# Mutations at the interface of a minibinder with the resolvase RusA

The binder covered a face of RusA built largely from β-strands, bordered by a helix on one side and a loop on the other. This surface mixed aromatic and aliphatic side chains with polar and charged ones. RusA is a Holliday junction resolvase, here a prophage-encoded endonuclease from Succinivibrio. All complexes were modeled, and every binding outcome was a prediction rather than a measurement.

Target sequence: MKISFFVPGKPRGKGRPRFFKGHAVTDSKTREYEALVGERAQAAMNDLARCIGLKEADAIIDKPCDVYVVAFFAVPKSYSKVKRECALNQVLKPNKPDADNIAKIVLDGMNGIAFSDDAHVWRVVCEKRYSDTIEGVQVNVYWEEV

Starting minibinder, 79 residues: MKTKLELLVEVLEKFKKKYPLYASMLADLIEQVKKSGNPENYIKPAKGLGKMKGYPEEEQKFNRDLAAEYEKLVEKSNQ

This is the structural model for those sequences.
Amino acid sequence: MKISFFVPGKPRGKGRPRFFKGHAVTDSKTREYEALVGERAQAAMNDLARCIGLKEADAIIDKPCDVYVVAFFAVPKSYSKVKRECALNQVLKPNKPDADNIAKIVLDGMNGIAFSDDAHVWRVVCEKRYSDTIEGVQVNVYWEEV
Amino acid sequence: MKTKLELLVEVLEKFKKKYPLYASMLADLIEQVKKSGNPENYIKPAKGLGKMKGYPEEEQKFNRDLAAEYEKLVEKSNQ
């Protein structure tokens, strides 16, 4: 069993909450990107439910699953020609956001949509790459049928 | 005479029917391709994912097959 979806736009990470006056604060762009993850995950789950003949609520993943995340970053325009070539050849890798924070926003965006509880995710693979053609996050989720 | 953009859209529509699990993702990709006007923005990443070590083999094959079908149609249209 599997789903696949793509989340367009600059990849964002979800780090530790910052606190201001006793309240957790997350910027609006991060919340919007997490919501977009959820939207694209929901569309993929709807496709799955349709393909296997289940109601959408019955298609939710409640089993151990793998999550694969590939984040594509634009090469900064300030890079020299040599540095740009290193980035596009995958010699130079994106430093920020941290890969675990990218995985976090993807898992949080899917929680309650693709899987009932992110505790079902027993393996996460997250890669960051530069690209000169696309910007976004490719997500794949795999689990076994019973 | 079909443009490269039109050929890519044809491939994506074919794959949308062939891979119903990916229907919504491919529908969104078709809309994005029509807006950008540059097929290479999508074929180059597909080739990259088709060769990405550690990426699931089924997804590598999907991406390779998509890129190969596009290139086949482009080559045919140049004859």
């Amino acid at each position: 069993m599997k789903i696949s979806f793509f989340v367009p736009g600059k990849p964002r990470g979800k780090g530790r909450p910052r606190f201001f006056k006793g309240h957790a604060v997350t910027d609006s762009k991060t919340r919007e990107y997490e919501a977009l993850v959820g939207e694209r995950a929901q569309a993929a789950m709807n496709d799955l439910a349709r393909c296997i003949g289940l109601k959408e609520a019955d298609a939710i993943i409640d089993k151990p699953c793998d999550v694969y995340v590939v984040a594509f970053f634009a090469v900064p325009k300030s890079y020299s020609k040599v540095k740009r070539e290193c980035a596009l050849n995958q010699v130079l890798k994106p430093n920020k956001p941290d890969a675990d924070n990218i995985a976090k926003i993807v898992l949080d965006g899917m929680n309650g949509i693709a899987f009932s509880d992110d505790a079902h995710v027993w393996r996460v693979v997250c890669e960051k790459r530069y690209s000169d053609t696309i910007e976004g996050v490719q997500v794949n989720v795999y689990w076994e049928e019973v | 005479m079909k443009t490269k953009l039109e050929l890519l859209v044809e491939v994506l529509e074919k794959f949308k029917k062939k891979y119903p699990l990916y229907a919504s993702m491919l529908a969104d990709l078709i809309e994005q391709v029509k807006k950008s006007g540059n097929p290479e923005n999508y074929i180059k990443p597909a080739k990259g994912l088709g060769k990405m070590k550690g990426y699931p083999e089924e997804e590598q094959k999907f991406n390779r097959d998509l890129a190969a079908e596009y290139e086949k149609l482009v080559e045919k249209s140049n004859q």

Each trial mutated the binder and was compared with the working design, the best one up to that point.

## The N-terminal strand and neighboring sheet

Trial 1 changed methionine 25 to glutamate, and the predicted effect was strongly negative. Met25, in the binder's second helix, had rested against target Ser4, Phe5 and Phe6. The variant could not be placed reliably; burying a charge beside these aromatic residues may have been costly.

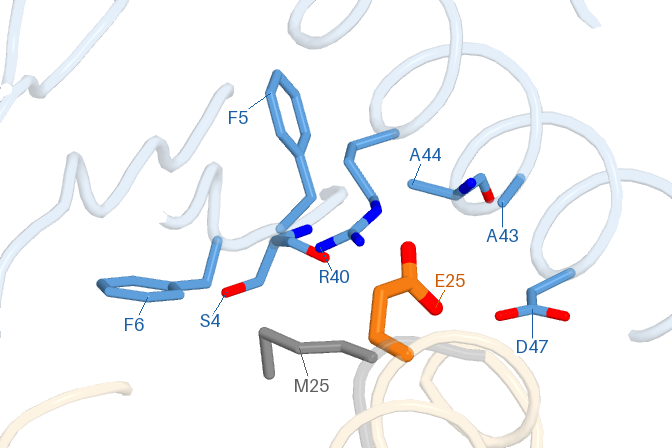
Methionine 25 to glutamate, overlaid on the earlier pose near target Ser4, Phe5 and Phe6, with the old side chain gray, the new one orange and target residues blue. Dashes in these pictures mark polar contacts in a single prediction; only those that persist from model to model count as bonds in the text.

Trial 2 combined tyrosine 22 to glutamine with methionine 25 to asparagine and ranked far lower. The binder's loop residue Tyr22 had hydrogen-bonded to target Lys2 and lain against Lys2 and Ser4. No dependable pose emerged. Both replacements removed nonpolar surface, but their effects could not be separated.

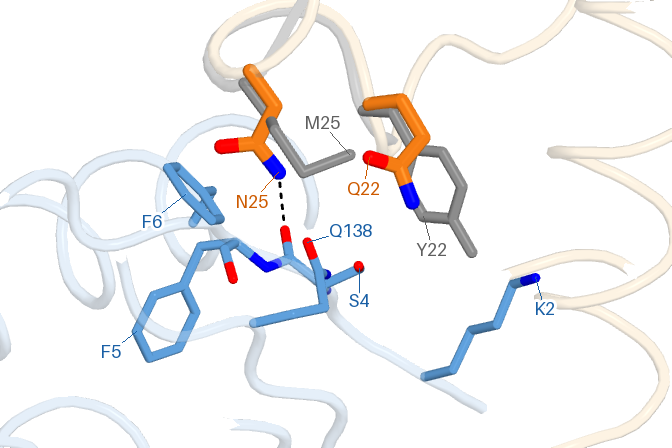
Tyrosine 22 to glutamine and methionine 25 to asparagine, with target Lys2, Ser4, Phe5 and Phe6.

In trial 3, methionine 52 to alanine and glutamate 58 to lysine gave a much poorer predicted binder. Met52, in a binder loop, had covered target Val70 and Arg129, while Glu58, in the fourth helix, had formed a salt bridge with target Lys2. The pose became uncertain, possibly through lost packing, charge repulsion or both.

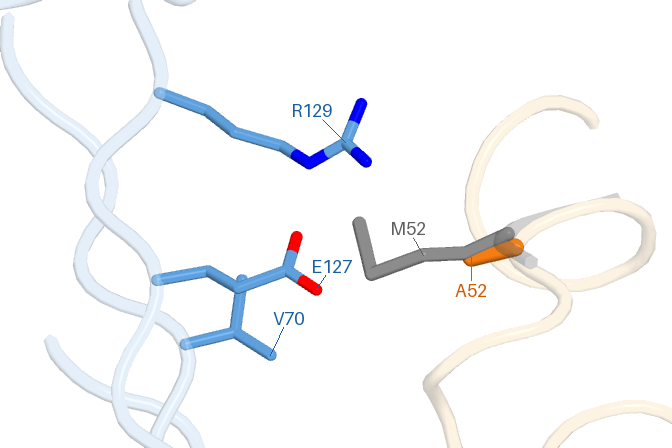
Methionine 52 to alanine, overlaid on the earlier pose near target Val70, Glu127 and Arg129.

Methionine 25 to glutamine, in trial 4, was expected to enhance affinity and entered the working design. Gln25 kept the packing against target Phe5 and Phe6 and added hydrogen bonds to Ser4, Gln138 and the Phe5 backbone. Binder Glu59 also gained a hydrogen bond to target Asn140. A neutral amide seemed to suit this partly polar site better than glutamate's similarly sized carboxylate.

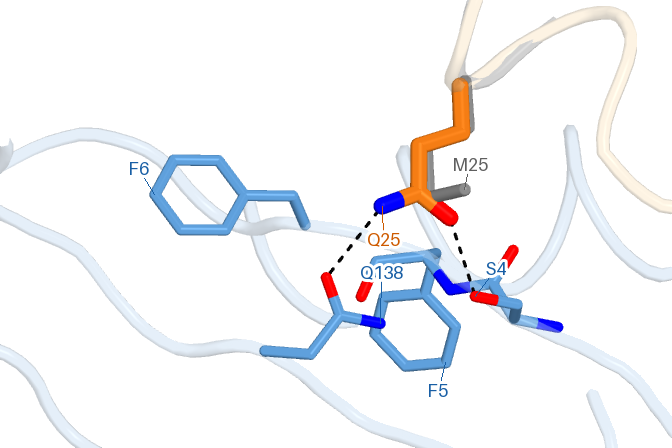
Methionine 25 to glutamine, with target Ser4, Phe5, Phe6 and Gln138.

Trial 5 paired leucine 21 to phenylalanine with leucine 49 to alanine and was strongly disfavored by the calculation. In the binder's loop, Phe21 still met target Leu48 and Cys51 but exchanged Lys2 for Met1. In its third helix, Ala49 lost leucine's hold on target Val70 and Phe72, and binder Met52 left target Glu127. Poorer packing at either site could have been responsible.

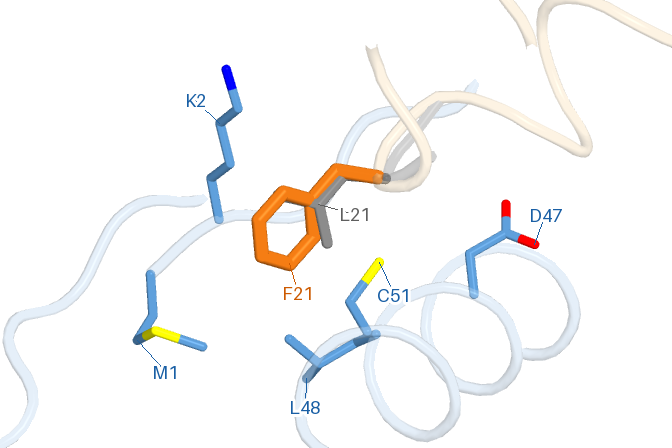
Leucine 21 to phenylalanine, with target Met1, Lys2, Leu48 and Cys51.

## The Asp132 loop and the interface rim

Trial 6 changed lysine 44 to arginine, which was expected to reduce affinity sharply. Arg44, in the binder's third helix, preserved the salt bridge to target Asp132 and added contact with Thr133. These contacts did not explain the result.

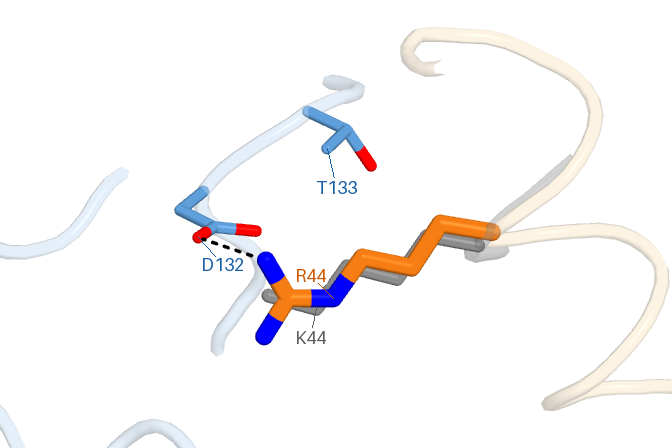
Lysine 44 to arginine, with target Asp132 and Thr133.

Asparagine 41 to leucine and glycine 48 to glutamate, both in the third helix, ranked far lower in trial 7. Leu41 lost asparagine's packing and backbone hydrogen bond with target Thr133. Gly48 had only grazed target Arg129; Glu48 hydrogen-bonded to Ser131 and Thr133 but brought its negative charge near Asp132. Binder Gln25 also lost hydrogen bonds while gaining another. Repulsion and rearrangement may have outweighed the new bonds.

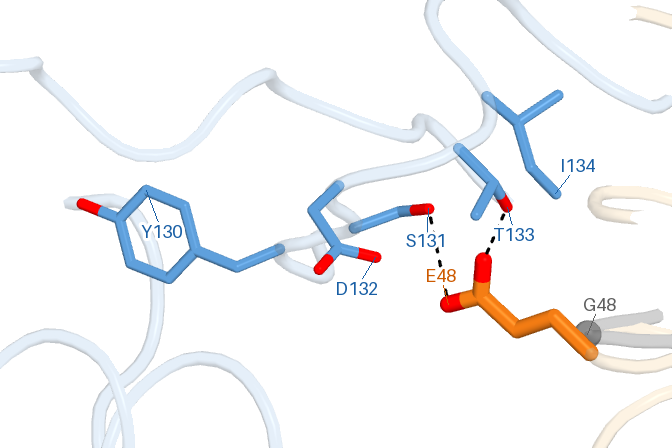
Glycine 48 to glutamate, with the old binder overlaid on the new pose near target Ser131, Asp132 and Thr133.

For tyrosine 22 to lysine with asparagine 41 to glycine, in trial 8, the predicted effect was negative. Lys22 hydrogen-bonded to target Ser4 but gave up tyrosine's packing and its bond to Lys2, and binder Glu59 lost its salt bridge to that lysine. Gly41 retained only the backbone hydrogen bond to target Thr133. Replacing a ring with a positive charge near target Lys2 was a plausible, though unisolated, cause.

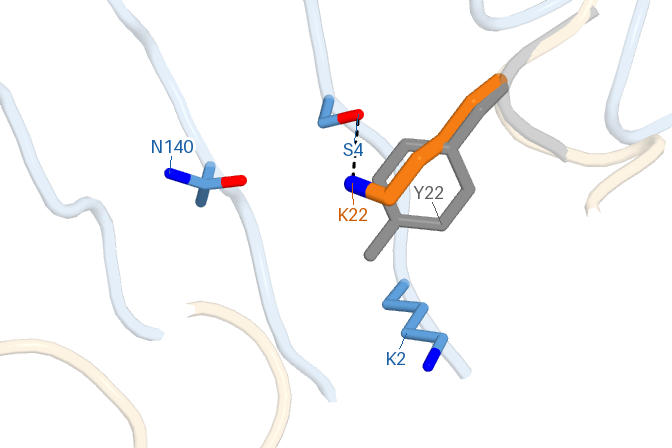
Tyrosine 22 to lysine, with target Lys2, Ser4 and Asn140.

Trial 9 introduced proline 45 to glycine and glutamate 58 to arginine, giving a much poorer predicted binder. Pro45, in the third helix, had leaned on target Thr133 and Ile134, and Glu58 had paired with target Lys2. Neither replacement held a stable contact. The binder shifted, and its Leu21 and Tyr22 no longer packed against Lys2, suggesting that anchors on opposite edges had loosened.

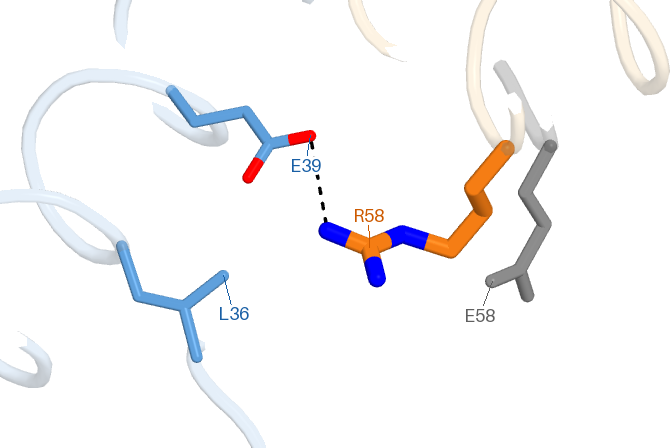
Glutamate 58 to arginine, with the old binder overlaid on the new pose and target Leu36 and Glu39 drawn.

The calculation strongly disfavored aspartate 28 to valine in trial 10. Asp28, in the second helix, had formed a salt bridge with target Arg40, which valine scarcely reached. Binder Gln25 also lost its contacts with target Phe6 and Gln138. The charge pair probably helped seat this helix.

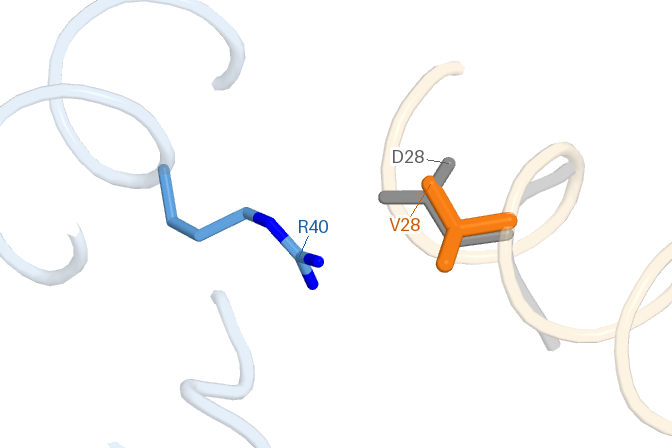
Aspartate 28 to valine, with target Arg40.

## The sheet face and adjoining helix

Trial 11 combined alanine 23 to arginine with glutamine 25 to alanine and was expected to reduce affinity greatly. In the second helix, Ala23 had only brushed target Asp47, whereas Arg23 lay against the like-charged target Arg50. Ala25 lost glutamine's hydrogen bonds and aromatic contacts. Either change might have unsettled the binder, whose Asn41 and Lys44 also let go of the target's Asp132 loop.

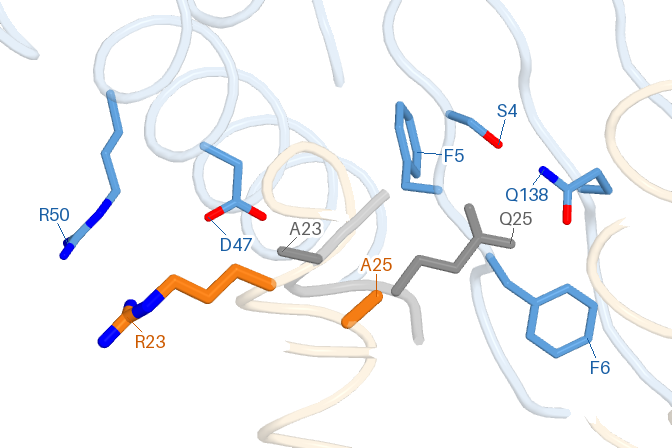
Alanine 23 to arginine and glutamine 25 to alanine, with target Ser4, Phe5, Phe6, Asp47 and Arg50.

In trial 12, lysine 44 to glutamate with tyrosine 55 to histidine ranked far lower. Lys44 had paired with target Asp132, and the binder's loop residue Tyr55 had covered target Val70 and Asn140 while hydrogen-bonding to the latter. The complex could not be modeled with confidence. Charge reversal and a shorter aromatic side chain were both possible causes.

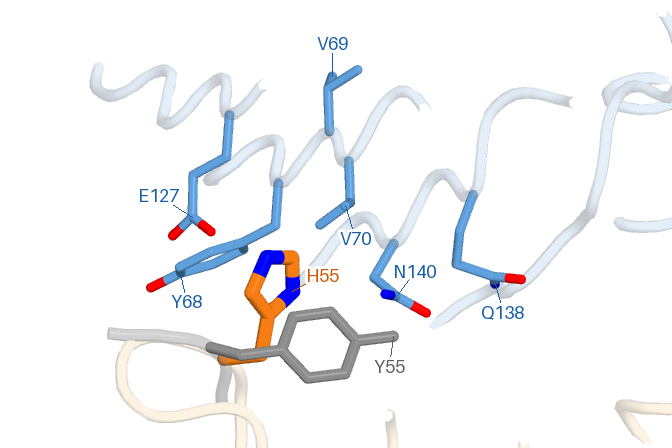
Tyrosine 55 to histidine, with target Tyr68, Val70 and Asn140.

Glutamine 25 to serine had a large negative predicted effect in trial 13. Ser25 hydrogen-bonded to the backbone of target Ser4 but no longer reached Phe5, Phe6 or Gln138. Polarity alone appeared insufficient without the length to span this site.

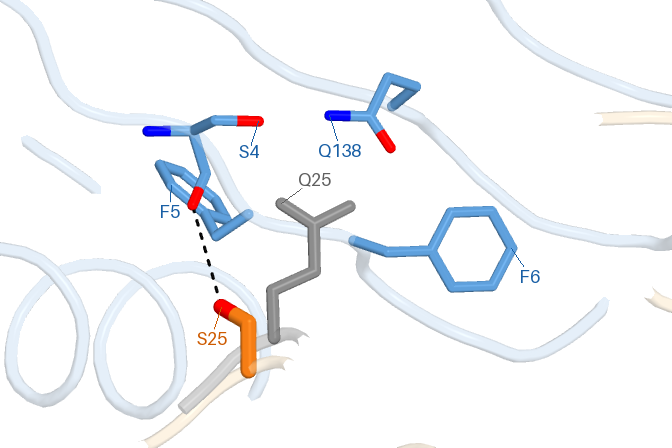
Glutamine 25 to serine, with target Ser4, Phe5, Phe6 and Gln138.

Trial 14, leucine 21 to histidine, produced a much poorer predicted binder. His21 stayed against target Leu48 and Cys51 but, like phenylalanine before it, lost Lys2. Leucine's branched aliphatic shape probably fitted this nonpolar patch better than a flat ring.

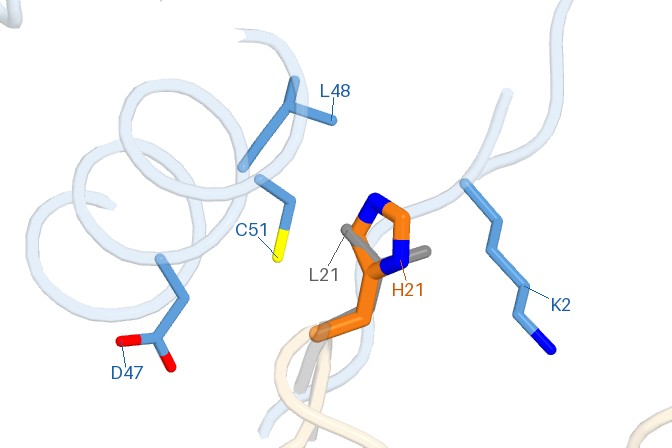
Leucine 21 to histidine, with target Lys2, Leu48 and Cys51.

Tyrosine 55 to lysine, in trial 15, was heavily disfavored by the calculation. The variant had no trustworthy pose, so its contacts were unknown. A flexible, charged chain presumably could not replace both tyrosine's packing on target Val70 and its hydrogen bond to Asn140.

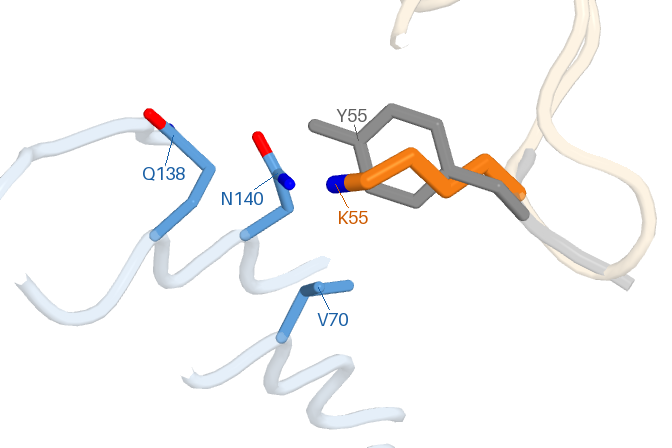
Tyrosine 55 to lysine, with target Val70, Gln138 and Asn140.

## Phe72 and the flanking strands

Trial 16 paired lysine 44 to arginine with proline 45 to valine; it ranked higher, and both mutations joined the working design. Arg44 made only marginal contact with target Asp132, replacing lysine's salt bridge. Val45 reached target Phe72 instead of Thr133 and Ile134, and binder Asn41 resettled against Asp132 and Ile134 with a new hydrogen bond to Thr133. Because Arg44 alone had ranked far lower, valine made the difference in this background, perhaps through its packing and by freeing the helix of proline. Valine was not tested alongside Lys44.

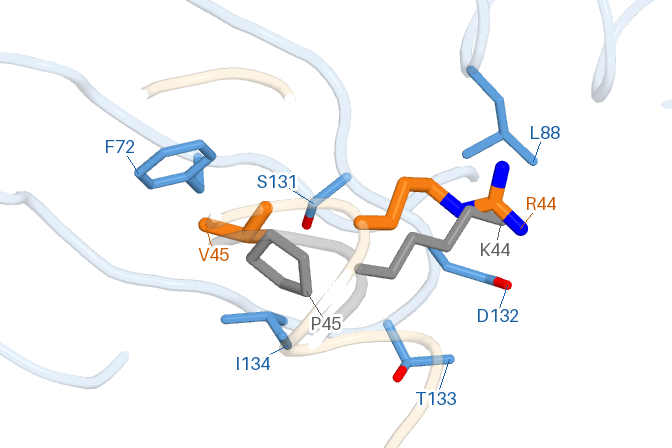
Lysine 44 to arginine and proline 45 to valine, with target Phe72, Asp132, Thr133 and Ile134.

In trial 17, leucine 49 to isoleucine was expected to reduce affinity substantially. Ile49 kept target Phe72 but lost Val70, and binder Asn41 gave up its newly formed contacts. Branching closer to the backbone apparently prevented the side chain from bridging both target residues.

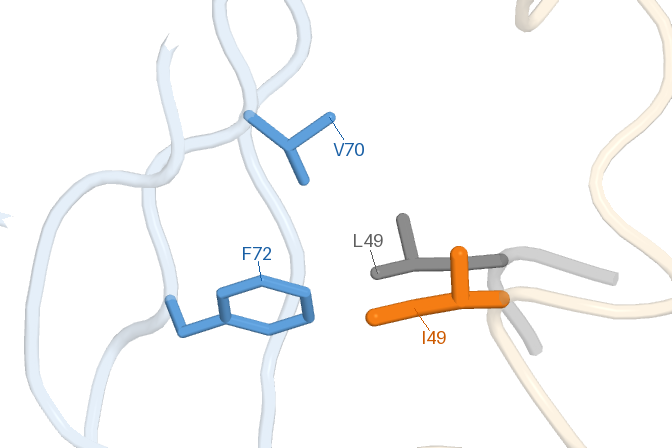
Leucine 49 to isoleucine, with target Val70 and Phe72.

The predicted effect of proline 56 to leucine with glutamate 58 to isoleucine, in trial 18, was strongly negative. Pro56, in a binder loop, had sat against target Tyr68 and Tyr142, and Glu58 had paired with target Lys2. No reliable pose was found. An altered loop shape, the missing salt bridge or both may have been responsible.

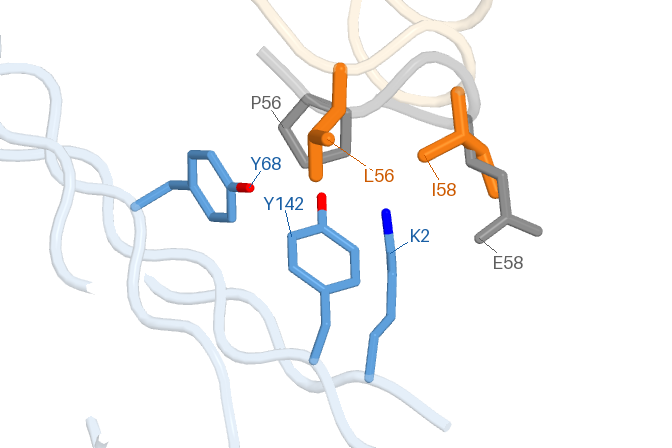
Proline 56 to leucine and glutamate 58 to isoleucine, with target Lys2, Tyr68 and Tyr142.

Trial 19 combined glutamine 25 to methionine with asparagine 41 to glycine, gave a better predicted binder and became the working design. Met25 traded glutamine's hydrogen bonds and Phe6 contact for packing on target Ser4 and Phe5. Gly41 only skimmed the target loop that asparagine had engaged. Binder Asp28 and Leu29 now met target Phe6, although Tyr55 left target Val70. Removing the Asn41 side chain may have let the helices settle differently, but neither mutation was isolated in this background.

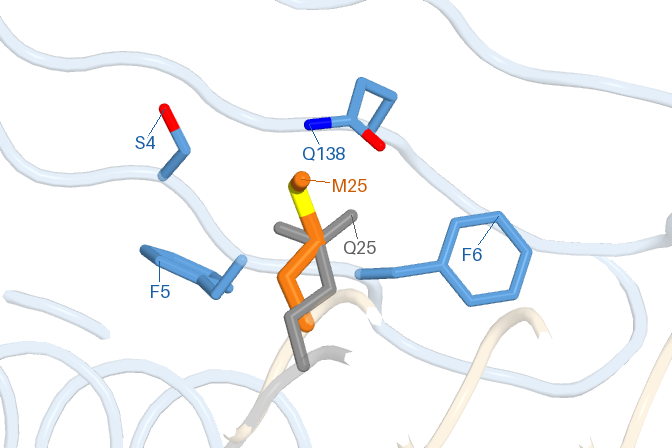
Glutamine 25 to methionine, with target Ser4, Phe5, Phe6 and Gln138.

## The complete interface

The design from trial 19 was the best overall. It ranked far higher than the start and had a confidently modeled interface. With Met25 restored, it differed from the start only by Gly41, Arg44 and Val45.

Final minibinder: MKTKLELLVEVLEKFKKKYPLYASMLADLIEQVKKSGNPEGYIRVAKGLGKMKGYPEEEQKFNRDLAAEYEKLVEKSNQ

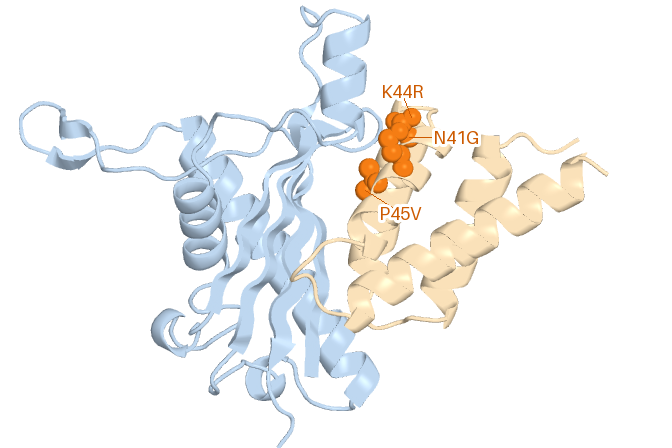
The final complex, with the target pale blue, the binder pale orange and side chains that differ from the start as orange spheres.

The predictions favored closely fitted nonpolar side chains: binder Leu21 against target Lys2, Leu48 and Cys51, Val45 against Phe72 and Ile134, and Leu49 across Val70 and Phe72. Binder Tyr55 supplied both packing and a hydrogen bond at target Asn140. Binder position 25 called for a long, uncharged side chain, with methionine or glutamine preferred according to context. Binder Tyr22, Met52 and Pro56 added packing, though they were only mutated in pairs with other residues.

Around this core, the calculations favored complementary charges: binder Asp28 facing target Arg40, and Glu58 and Glu59 facing Lys2. In the final model, binder Arg44 paired with target Asp132 and touched Leu88, but arginine was favored only together with Val45. The predictions argued against short or charged residues at binder position 25, rings at 21, isoleucine at 49, lysine at 55 and loss of the acid at 28. Designs placing like charges near target Lys2, Arg50 or Asp132 also ranked lower, although each carried a second mutation.